User: The target is an acylphosphatase from Motilimonas: MAHIGVEVLVSGVVQGVGFRFFTTREAEKLEITGHVSNLADGDVRVEAYGDPANIKTLLAWLEHGPNSAKVAHLVAKEIPFKQVHAFTVE

The starting nanobody is: QVQLVESGGGLVQAGDSLRLSCAASGRTSPIAAMAWFRQAPGKEREFVAAIRWSDGSTYYADSVRGRFTISKDNAKNTVNLRMNSLKSEDTAIYYCAATRLKSGGIIAREFLYDYWGQGTQVTVSS

The predicted pose of the binder on its target:
């Protein structure tokens, strides 16, 4: 199966709650590469590349995030696949 | 689990209209979006239209823009696809699909959808 790329914007109580750390852990389990970052507006941005089924699993996890987070909104859009070697925090 | 049943397919002539319906049953809450996909013989399944449940936003493939209208009936957990000005290239099996995932700009991607109907045949003759 061809790998795909998605950009995900996560809003809510999502910064300062371990969101980026736990997102990295989930992505690694799913063999997803890319990165997660905090945005100035308080959102978290995820750029993810991987198998469509694994991307879907990550999206389902991101809708709730870690226990300390409160996800209000999640918006995903497809982006061109980019070959990167790991999933990082930026 | 969610079961989806399509209805309304048939044989029509170019220029005609058809209305497809898809009824969702079982554990339907909280469905986030419903969509129609279609598959012509020898081709991959392609996106037709989708509707987001929370706000009723609609999305269409370019090939059907202006001719097809998707709508929902909140009380019946039903989506409809009104297909006007049908062309021979609209001939396909039409599948209803549903997802629980909030989707934004990937609502047109097949992998987003967990629940699928059996399909209903639409044939448009010249």
């Amino acid at each position: 199966m061809a790998h795909i790329g998605v950009e995900v914007l996560v809003s809510g109580v999502v910064q300062g709650v371990g969101f980026r750390f736990f997102t990295t852990r989930e992505a690694e389990k799913l063999e997803i590469t890319g990165h997660v970052s905090n945005l100035a507006d308080g959102d978290v941005r995820v750029e993810a590349y991987g198998d469509p089924a694994n991307i879907k699993t990550l999206l389902a996890w991101l809708e709730h995030g870690p226990n300390s987070a409160k996800v209000a909104h999640l918006v995903a859009k497809e982006i061109p696949f980019k070959q990167v070697h790991a999933f990082t925090v930026e | 689990q969610v079961q989806l049943v399509e209805s309304g397919g048939g044989l029509v002539q170019a220029g005609d209209s058809l209305r497809l319906s898809c009824a969702a049953s079982g554990r339907t809450s909280p469905i986030a979006a419903m969509a129609w996909f279609r598959q012509a013989p020898g081709k991959e399944r392609e996106f037709v239209a989708a509707i987001r449940w929370s706000d009723g936003s609609t999305y269409y493939a370019d090939s059907v823009r202006g001719r097809f209208t998707i709508s929902k009936d909140n009380a019946k957990n039903t989506v409809n696809l009104r297909m006007n000005s049908l062309k021979s290239e609209d001939t396909a099996i039409y599948y209803c699909a549903a997802t629980r995932l909030k989707s934004g700009g990937i609502i047109a991607r097949e992998f987003l959808y967990d629940y699928w109907g059996q399909g209903t045949q639409v044939t448009v003759s010249s």

Where do they meet?

Expert: All structures and binding outcomes here are computed predictions, not laboratory measurements. Numbering runs sequentially along each chain rather than following an antibody scheme.

The nanobody's CDR3 loop, where every substitution falls, lies across a target helix and neighbouring strands. On the helix, binder Leu101 rests against Lys56 and Ala60, the Lys102 backbone hydrogen-bonds to Glu63, and Asp114 forms a salt bridge with Lys56. Binder Gly105, Ile106 and Arg109 follow the target strand from Ala76 to Glu78, while Phe111 sits among target Ile4, Pro52 and Lys56. This design is our initial reference, meaning the best so far.

User: The first step combines L101A and G104W. Does it bind worse than the reference?

Expert: Yes, it is predicted to. Alanine shortens the side chain resting on the target helix, and tryptophan adds bulk where glycine grazes target Ala76. The variant cannot be placed reliably, and either substitution could be responsible.

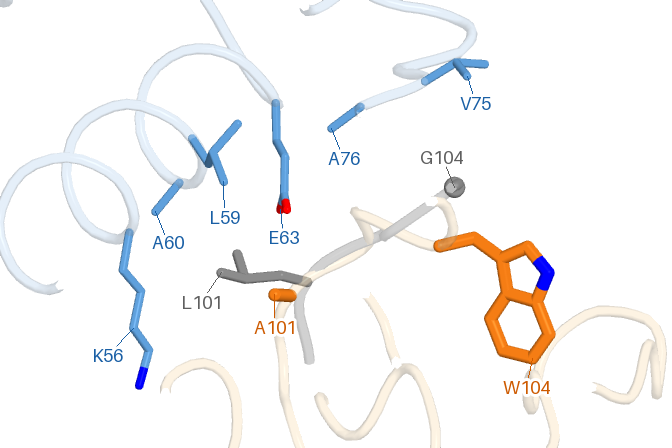
L101A and G104W, with old side chains gray, new ones orange, and target Lys56, Leu59, Ala60, Glu63, Val75 and Ala76 blue. Here and below, any dashes link polar atoms that lie close in one sampled model; some don't hold up in repeat predictions, and the text doesn't count them.

User: Is S103P with L112S stronger or weaker?

Expert: Much weaker, in the prediction. The original residues only brush target Ala76 and Lys56, and the new arrangement is uncertain, so contacts explain little. Proline may restrict the loop's shape.

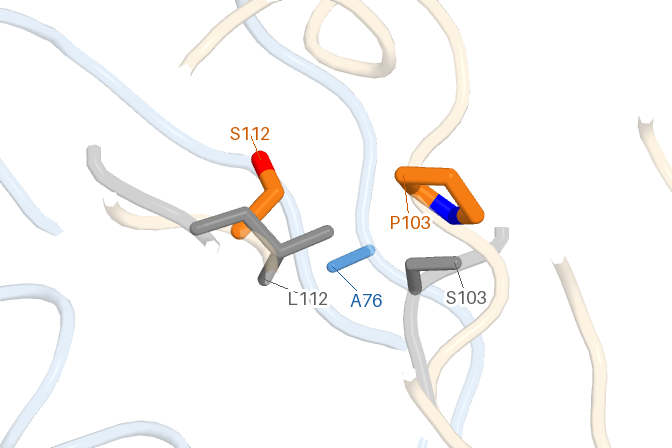
S103P and L112S, with target Ala76.

User: L101D with L112V binds about as well as the reference: true or false?

Expert: False; it is expected to bind worse. No dependable pose emerges. Aspartate may suit nonpolar packing against target Ala60 poorly, despite nearby Lys56, though its effect is not isolated.

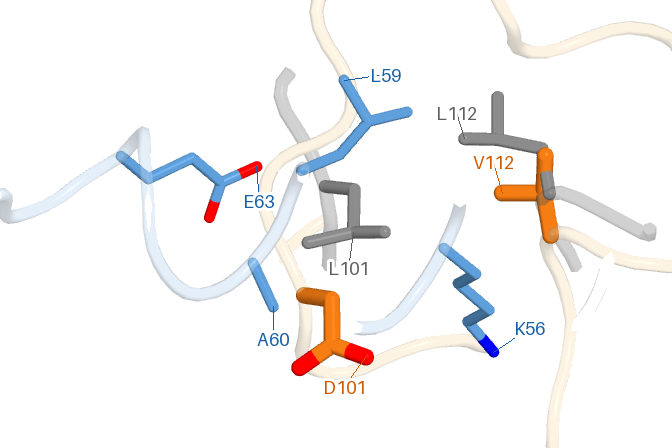
L101D and L112V, with target Lys56, Leu59, Ala60 and Glu63.

User: Is S103A alone worse?

Expert: No, predicted binding is about equal, so the reference stays. Alanine keeps the light touch on target Ala76 and grazes Leu59, suggesting that serine's hydroxyl adds little here.

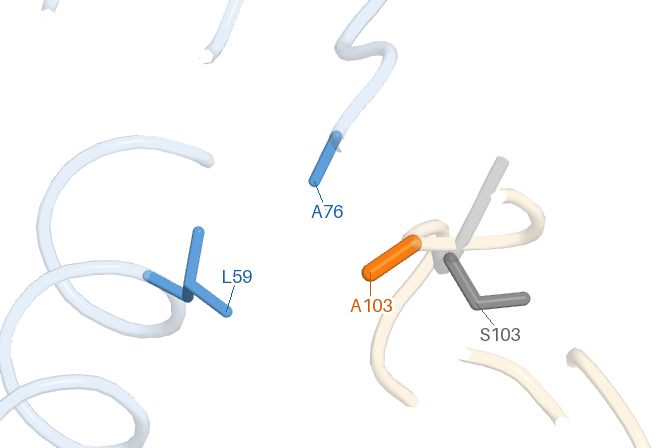
S103A, with target Leu59 and Ala76.

User: Does Y113K strengthen or weaken binding?

Expert: It sharply weakens computed binding. Tyrosine only skims target Lys56, and the variant has no trustworthy placement. The ring may support the loop, or the new lysine may repel Lys56.

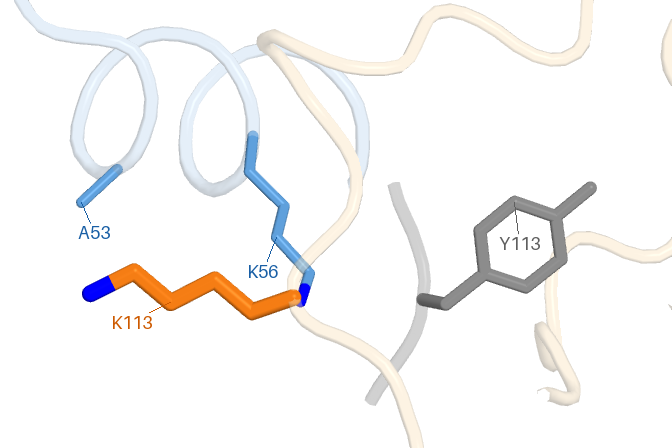
Y113K overlaid on the earlier design's pose, with target Ala53 and Lys56.

User: Is it true that G104S with F111Y roughly matches the reference?

Expert: True, as modelled. Binder Tyr111 keeps target Ile4 and Pro52 and hydrogen-bonds to Glu78, but gives up the packing and backbone bond with Lys56. Binder Ser104 makes no lasting contact, and Gly105 loses its backbone bond to target Ala76. Gains and losses may cancel, and neither substitution is kept.

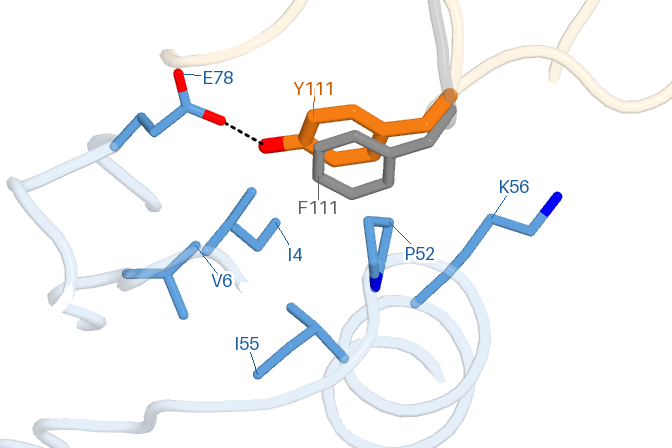
F111Y, with target Ile4, Pro52, Lys56 and Glu78.

User: Does K102S with G104S bind worse?

Expert: No, it is predicted to be on par, leaving the reference unchanged. Binder position 102 loses its bond and packing with target Glu63, and Ser104 again sits free. A new hydrogen bond from binder Ser103 to the target Ala76 backbone may compensate.

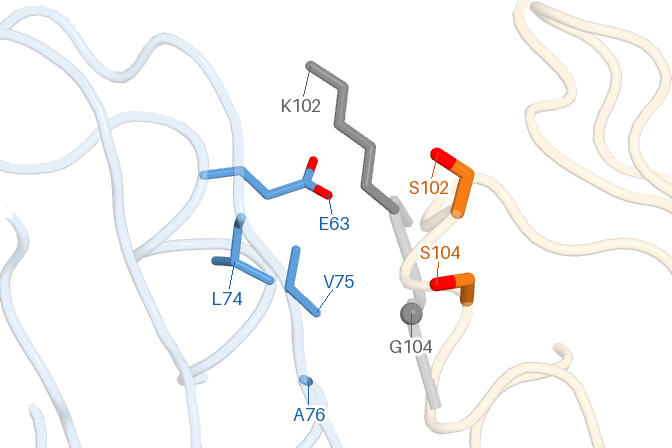
K102S and G104S, with target Glu63, Leu74, Val75 and Ala76.

User: Stronger or weaker with L101Y?

Expert: Weaker, by prediction. Leucine's fit against target Lys56 and Ala60 gives way to an unresolved pose. Since this substitution stands alone, it suggests the spot prefers leucine to a larger, polar-tipped ring.

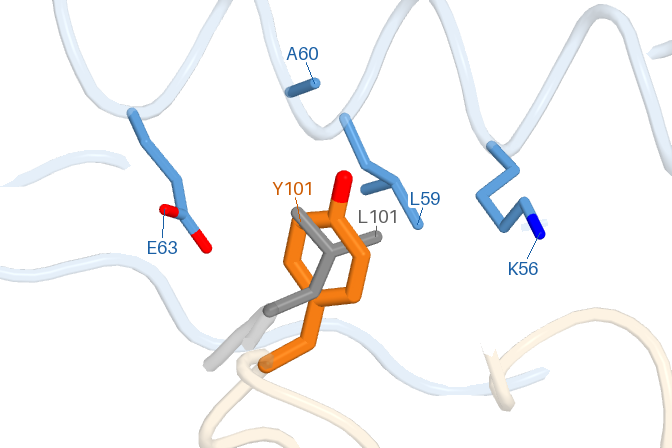
L101Y, with target Lys56, Leu59, Ala60 and Glu63.

User: G104K with F111W leaves binding about the same. True or false?

Expert: False; predicted binding improves, and this becomes the reference. Binder Trp111 retains phenylalanine's contacts, adds target Val6, Ile55, Leu59 and Glu78, and hydrogen-bonds to Glu78. Its broad ring and NH group plausibly suit a hydrophobic pocket with an acidic rim.

Binder Lys104 lies against target Val75 and takes over Gly105's backbone bond to target Ala76, while binder Leu101 now reaches target Leu59. The credit cannot be divided between the substitutions.

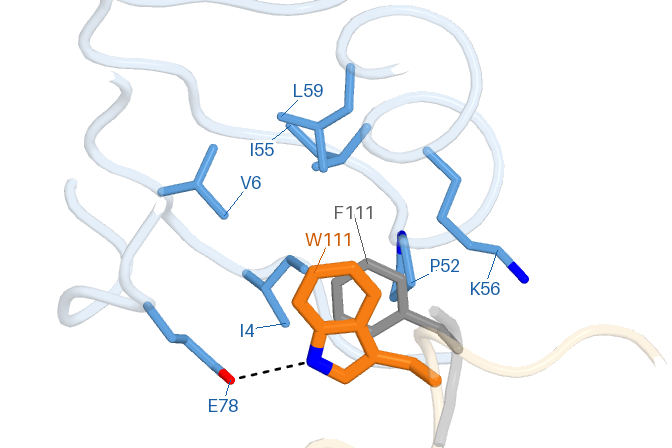
F111W, with target Ile4, Val6, Pro52, Ile55, Lys56, Leu59 and Glu78.

User: Is S103H with G105K worse than this reference?

Expert: Yes, far worse in the model. In the reference, the Ser103 backbone bonds to target Glu63, and Gly105 skirts target Ala76 and Lys77. Larger residues may crowd this stretch, but their positions are uncertain.

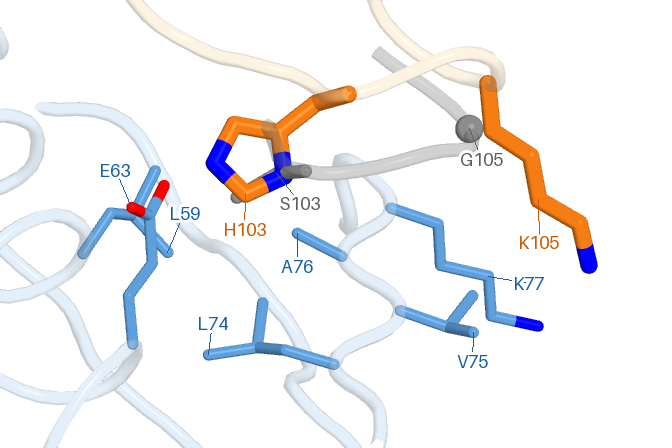
S103H and G105K, with target Leu59, Glu63 and Leu74 through Lys77.

User: Is L101W with K102N a stronger or weaker binder?

Expert: It is expected to be much weaker. Tryptophan keeps leucine's partners and adds target Glu63, and binder Ile106 gains target Glu78. However, binder Asn102 loses lysine's packing and backbone bond with Glu63, merely brushing target Leu74. That loss is tolerated in the earlier K102S step, so it may not explain the whole drop.

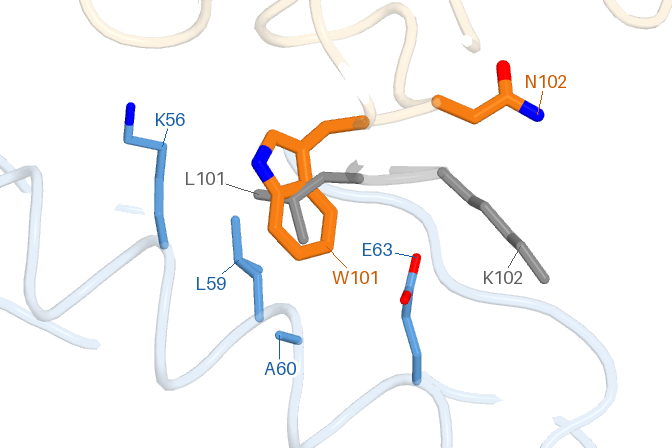
L101W and K102N, with target Lys56, Leu59, Ala60 and Glu63.

User: Suppose I claim S103K with W111Y is on par with the reference.

Expert: The prediction disagrees: it binds far worse, with no reliable pose. Tyrosine probably fills tryptophan's pocket less fully, and lysine may not fit where serine approaches target Glu63.

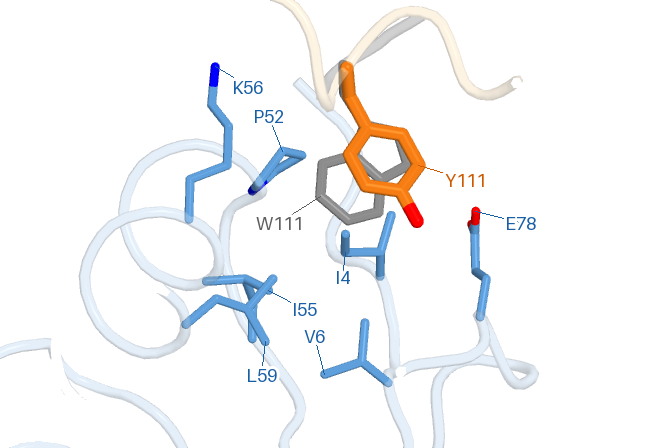
W111Y overlaid on the earlier design's pose, with target Ile4, Val6, Ile55, Leu59 and Glu78.

User: Is S103G with R109E worse?

Expert: Yes, computed binding falls. Binder Gly103 preserves the backbone bond to target Glu63, but Glu109 replaces a salt bridge to target Glu78 with a like charge. Repulsion plausibly outweighs new backbone bonds from binder Lys104 and Ile106 to target Leu74 and Ala76, though glycine may also contribute.

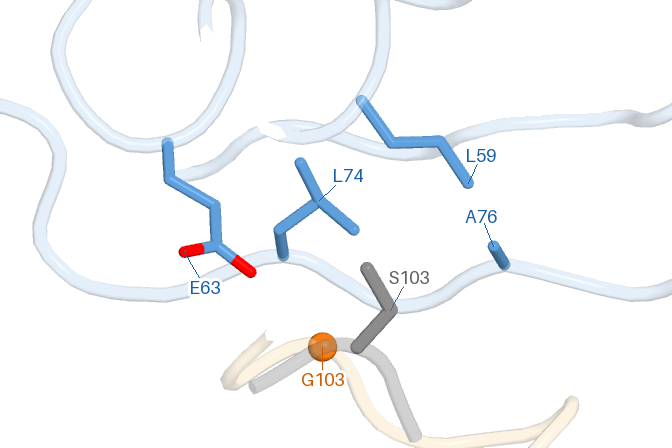
S103G, with target Leu59, Glu63, Leu74 and Ala76.

User: Which way does I106Y with L112D move binding?

Expert: Far weaker, as predicted. In the reference, Ile106 lies on target Ala76 and Lys77, while Leu112 hardly meets target Lys56. The new contacts are unclear; a bulky ring or an added charge could disturb the loop.

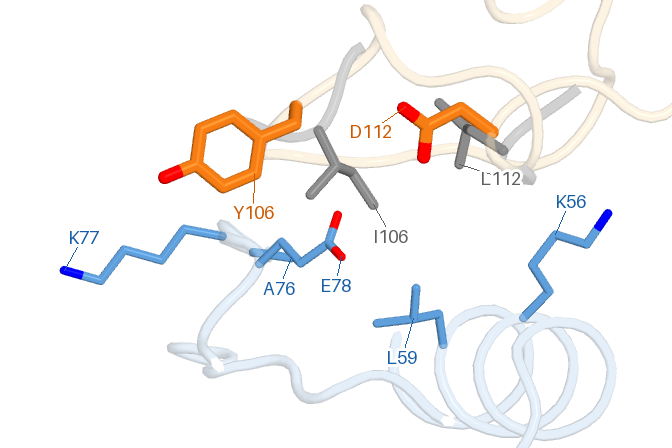
I106Y and L112D overlaid on the earlier design's pose, with target Lys56, Leu59 and Ala76 through Glu78.

User: True or false: W111Y with L112F binds about like the reference?

Expert: False; modelled binding is worse. Binder Tyr111 retains only target Ile4 and Pro52 and loses tryptophan's hydrogen bonds. Phe112, like leucine, just grazes target Lys56. The emptier pocket seems the likelier cause, even though binder Ser103 gains packing against target Leu74.

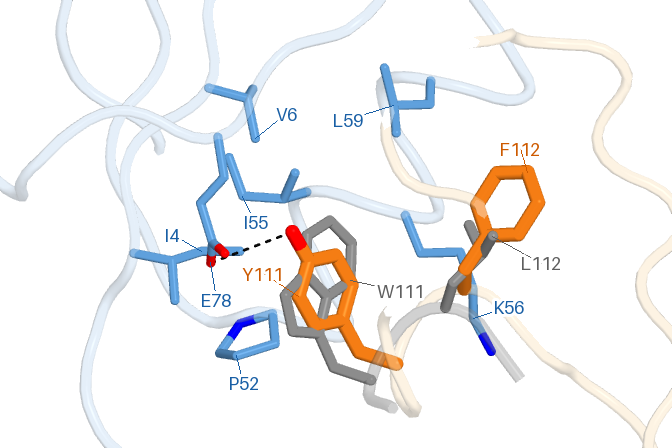
W111Y and L112F, with target Ile4, Val6, Pro52, Lys56 and Glu78.

User: Does S103T bind worse?

Expert: No, it is predicted to bind far better and becomes the reference. Threonine keeps serine's backbone bond to target Glu63, adds a side-chain hydrogen bond to it, and nestles against target Leu74 and Ala76. Binder Lys104 gains a backbone bond to Leu74, while binder Lys102 stops packing against Glu63. The extra methyl probably fills a small hollow and orients the hydroxyl.

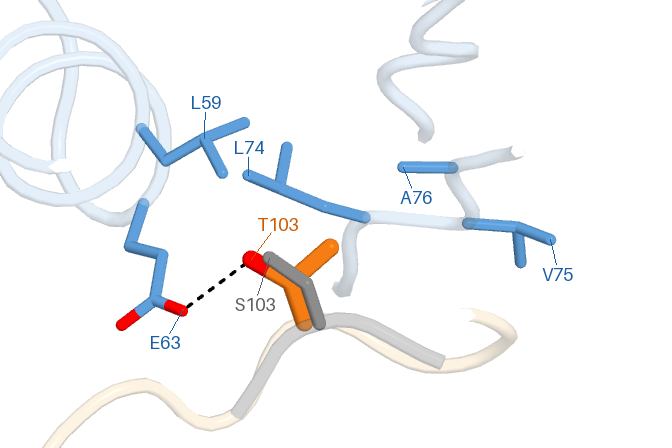
S103T, with target Leu59, Glu63, Leu74, Val75 and Ala76.

User: Is A108G with E110V stronger or weaker?

Expert: Stronger in the prediction, and both are kept. Neither position touches the target consistently before or after, so contacts do not explain the gain. An effect on loop shape or charge is possible.

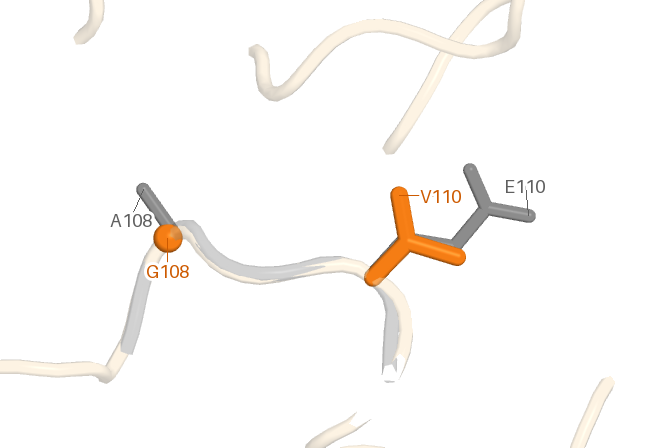
A108G and E110V, with no target residue close enough to draw.

User: Which design is best overall?

Expert: The one carrying S103T, G104K, A108G, E110V and F111W, predicted to bind far better than the start, with a confidently modelled interface: QVQLVESGGGLVQAGDSLRLSCAASGRTSPIAAMAWFRQAPGKEREFVAAIRWSDGSTYYADSVRGRFTISKDNAKNTVNLRMNSLKSEDTAIYYCAATRLKTKGIIGRVWLYDYWGQGTQVTVSS

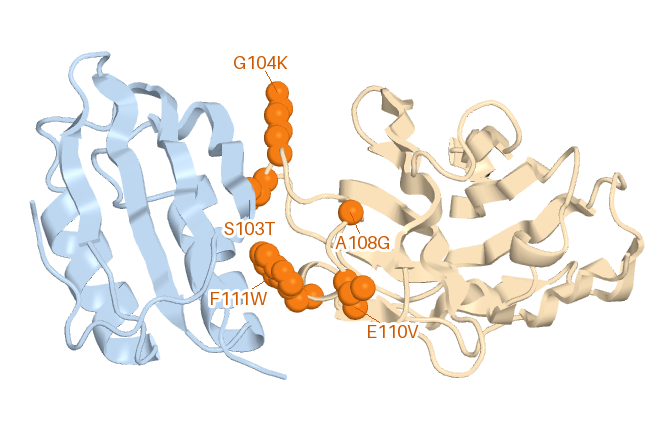
The final complex, with the target pale blue, the binder pale orange and side chains that differ from the start as orange spheres.

User: What does this target want from a binder?

Expert: The predictions favor tryptophan at binder position 111, filling the pocket between helix and strands and bonding to target Glu78. At 103 they favor threonine, offering a hydroxyl to target Glu63 and compact packing against Leu74 and Ala76.

Around these, the favored binder has aliphatic Leu101 and Ile106 on helix and strand, the Lys102 backbone bonded to target Glu63, and Lys104 pairing its backbone with the strand. Charges are complementary: binder Arg109 meets target Glu78, and binder Asp114 meets target Lys56. Binder Gly108 and Val110 are favored as a pair.

The predictions argue against tyrosine at 101 and lysine at 113. Less certainly, since the evidence comes from paired substitutions, they discourage other replacements of Leu101, proline or bulk at 103, an acid at 109, trading Trp111 for tyrosine, and changing Leu112.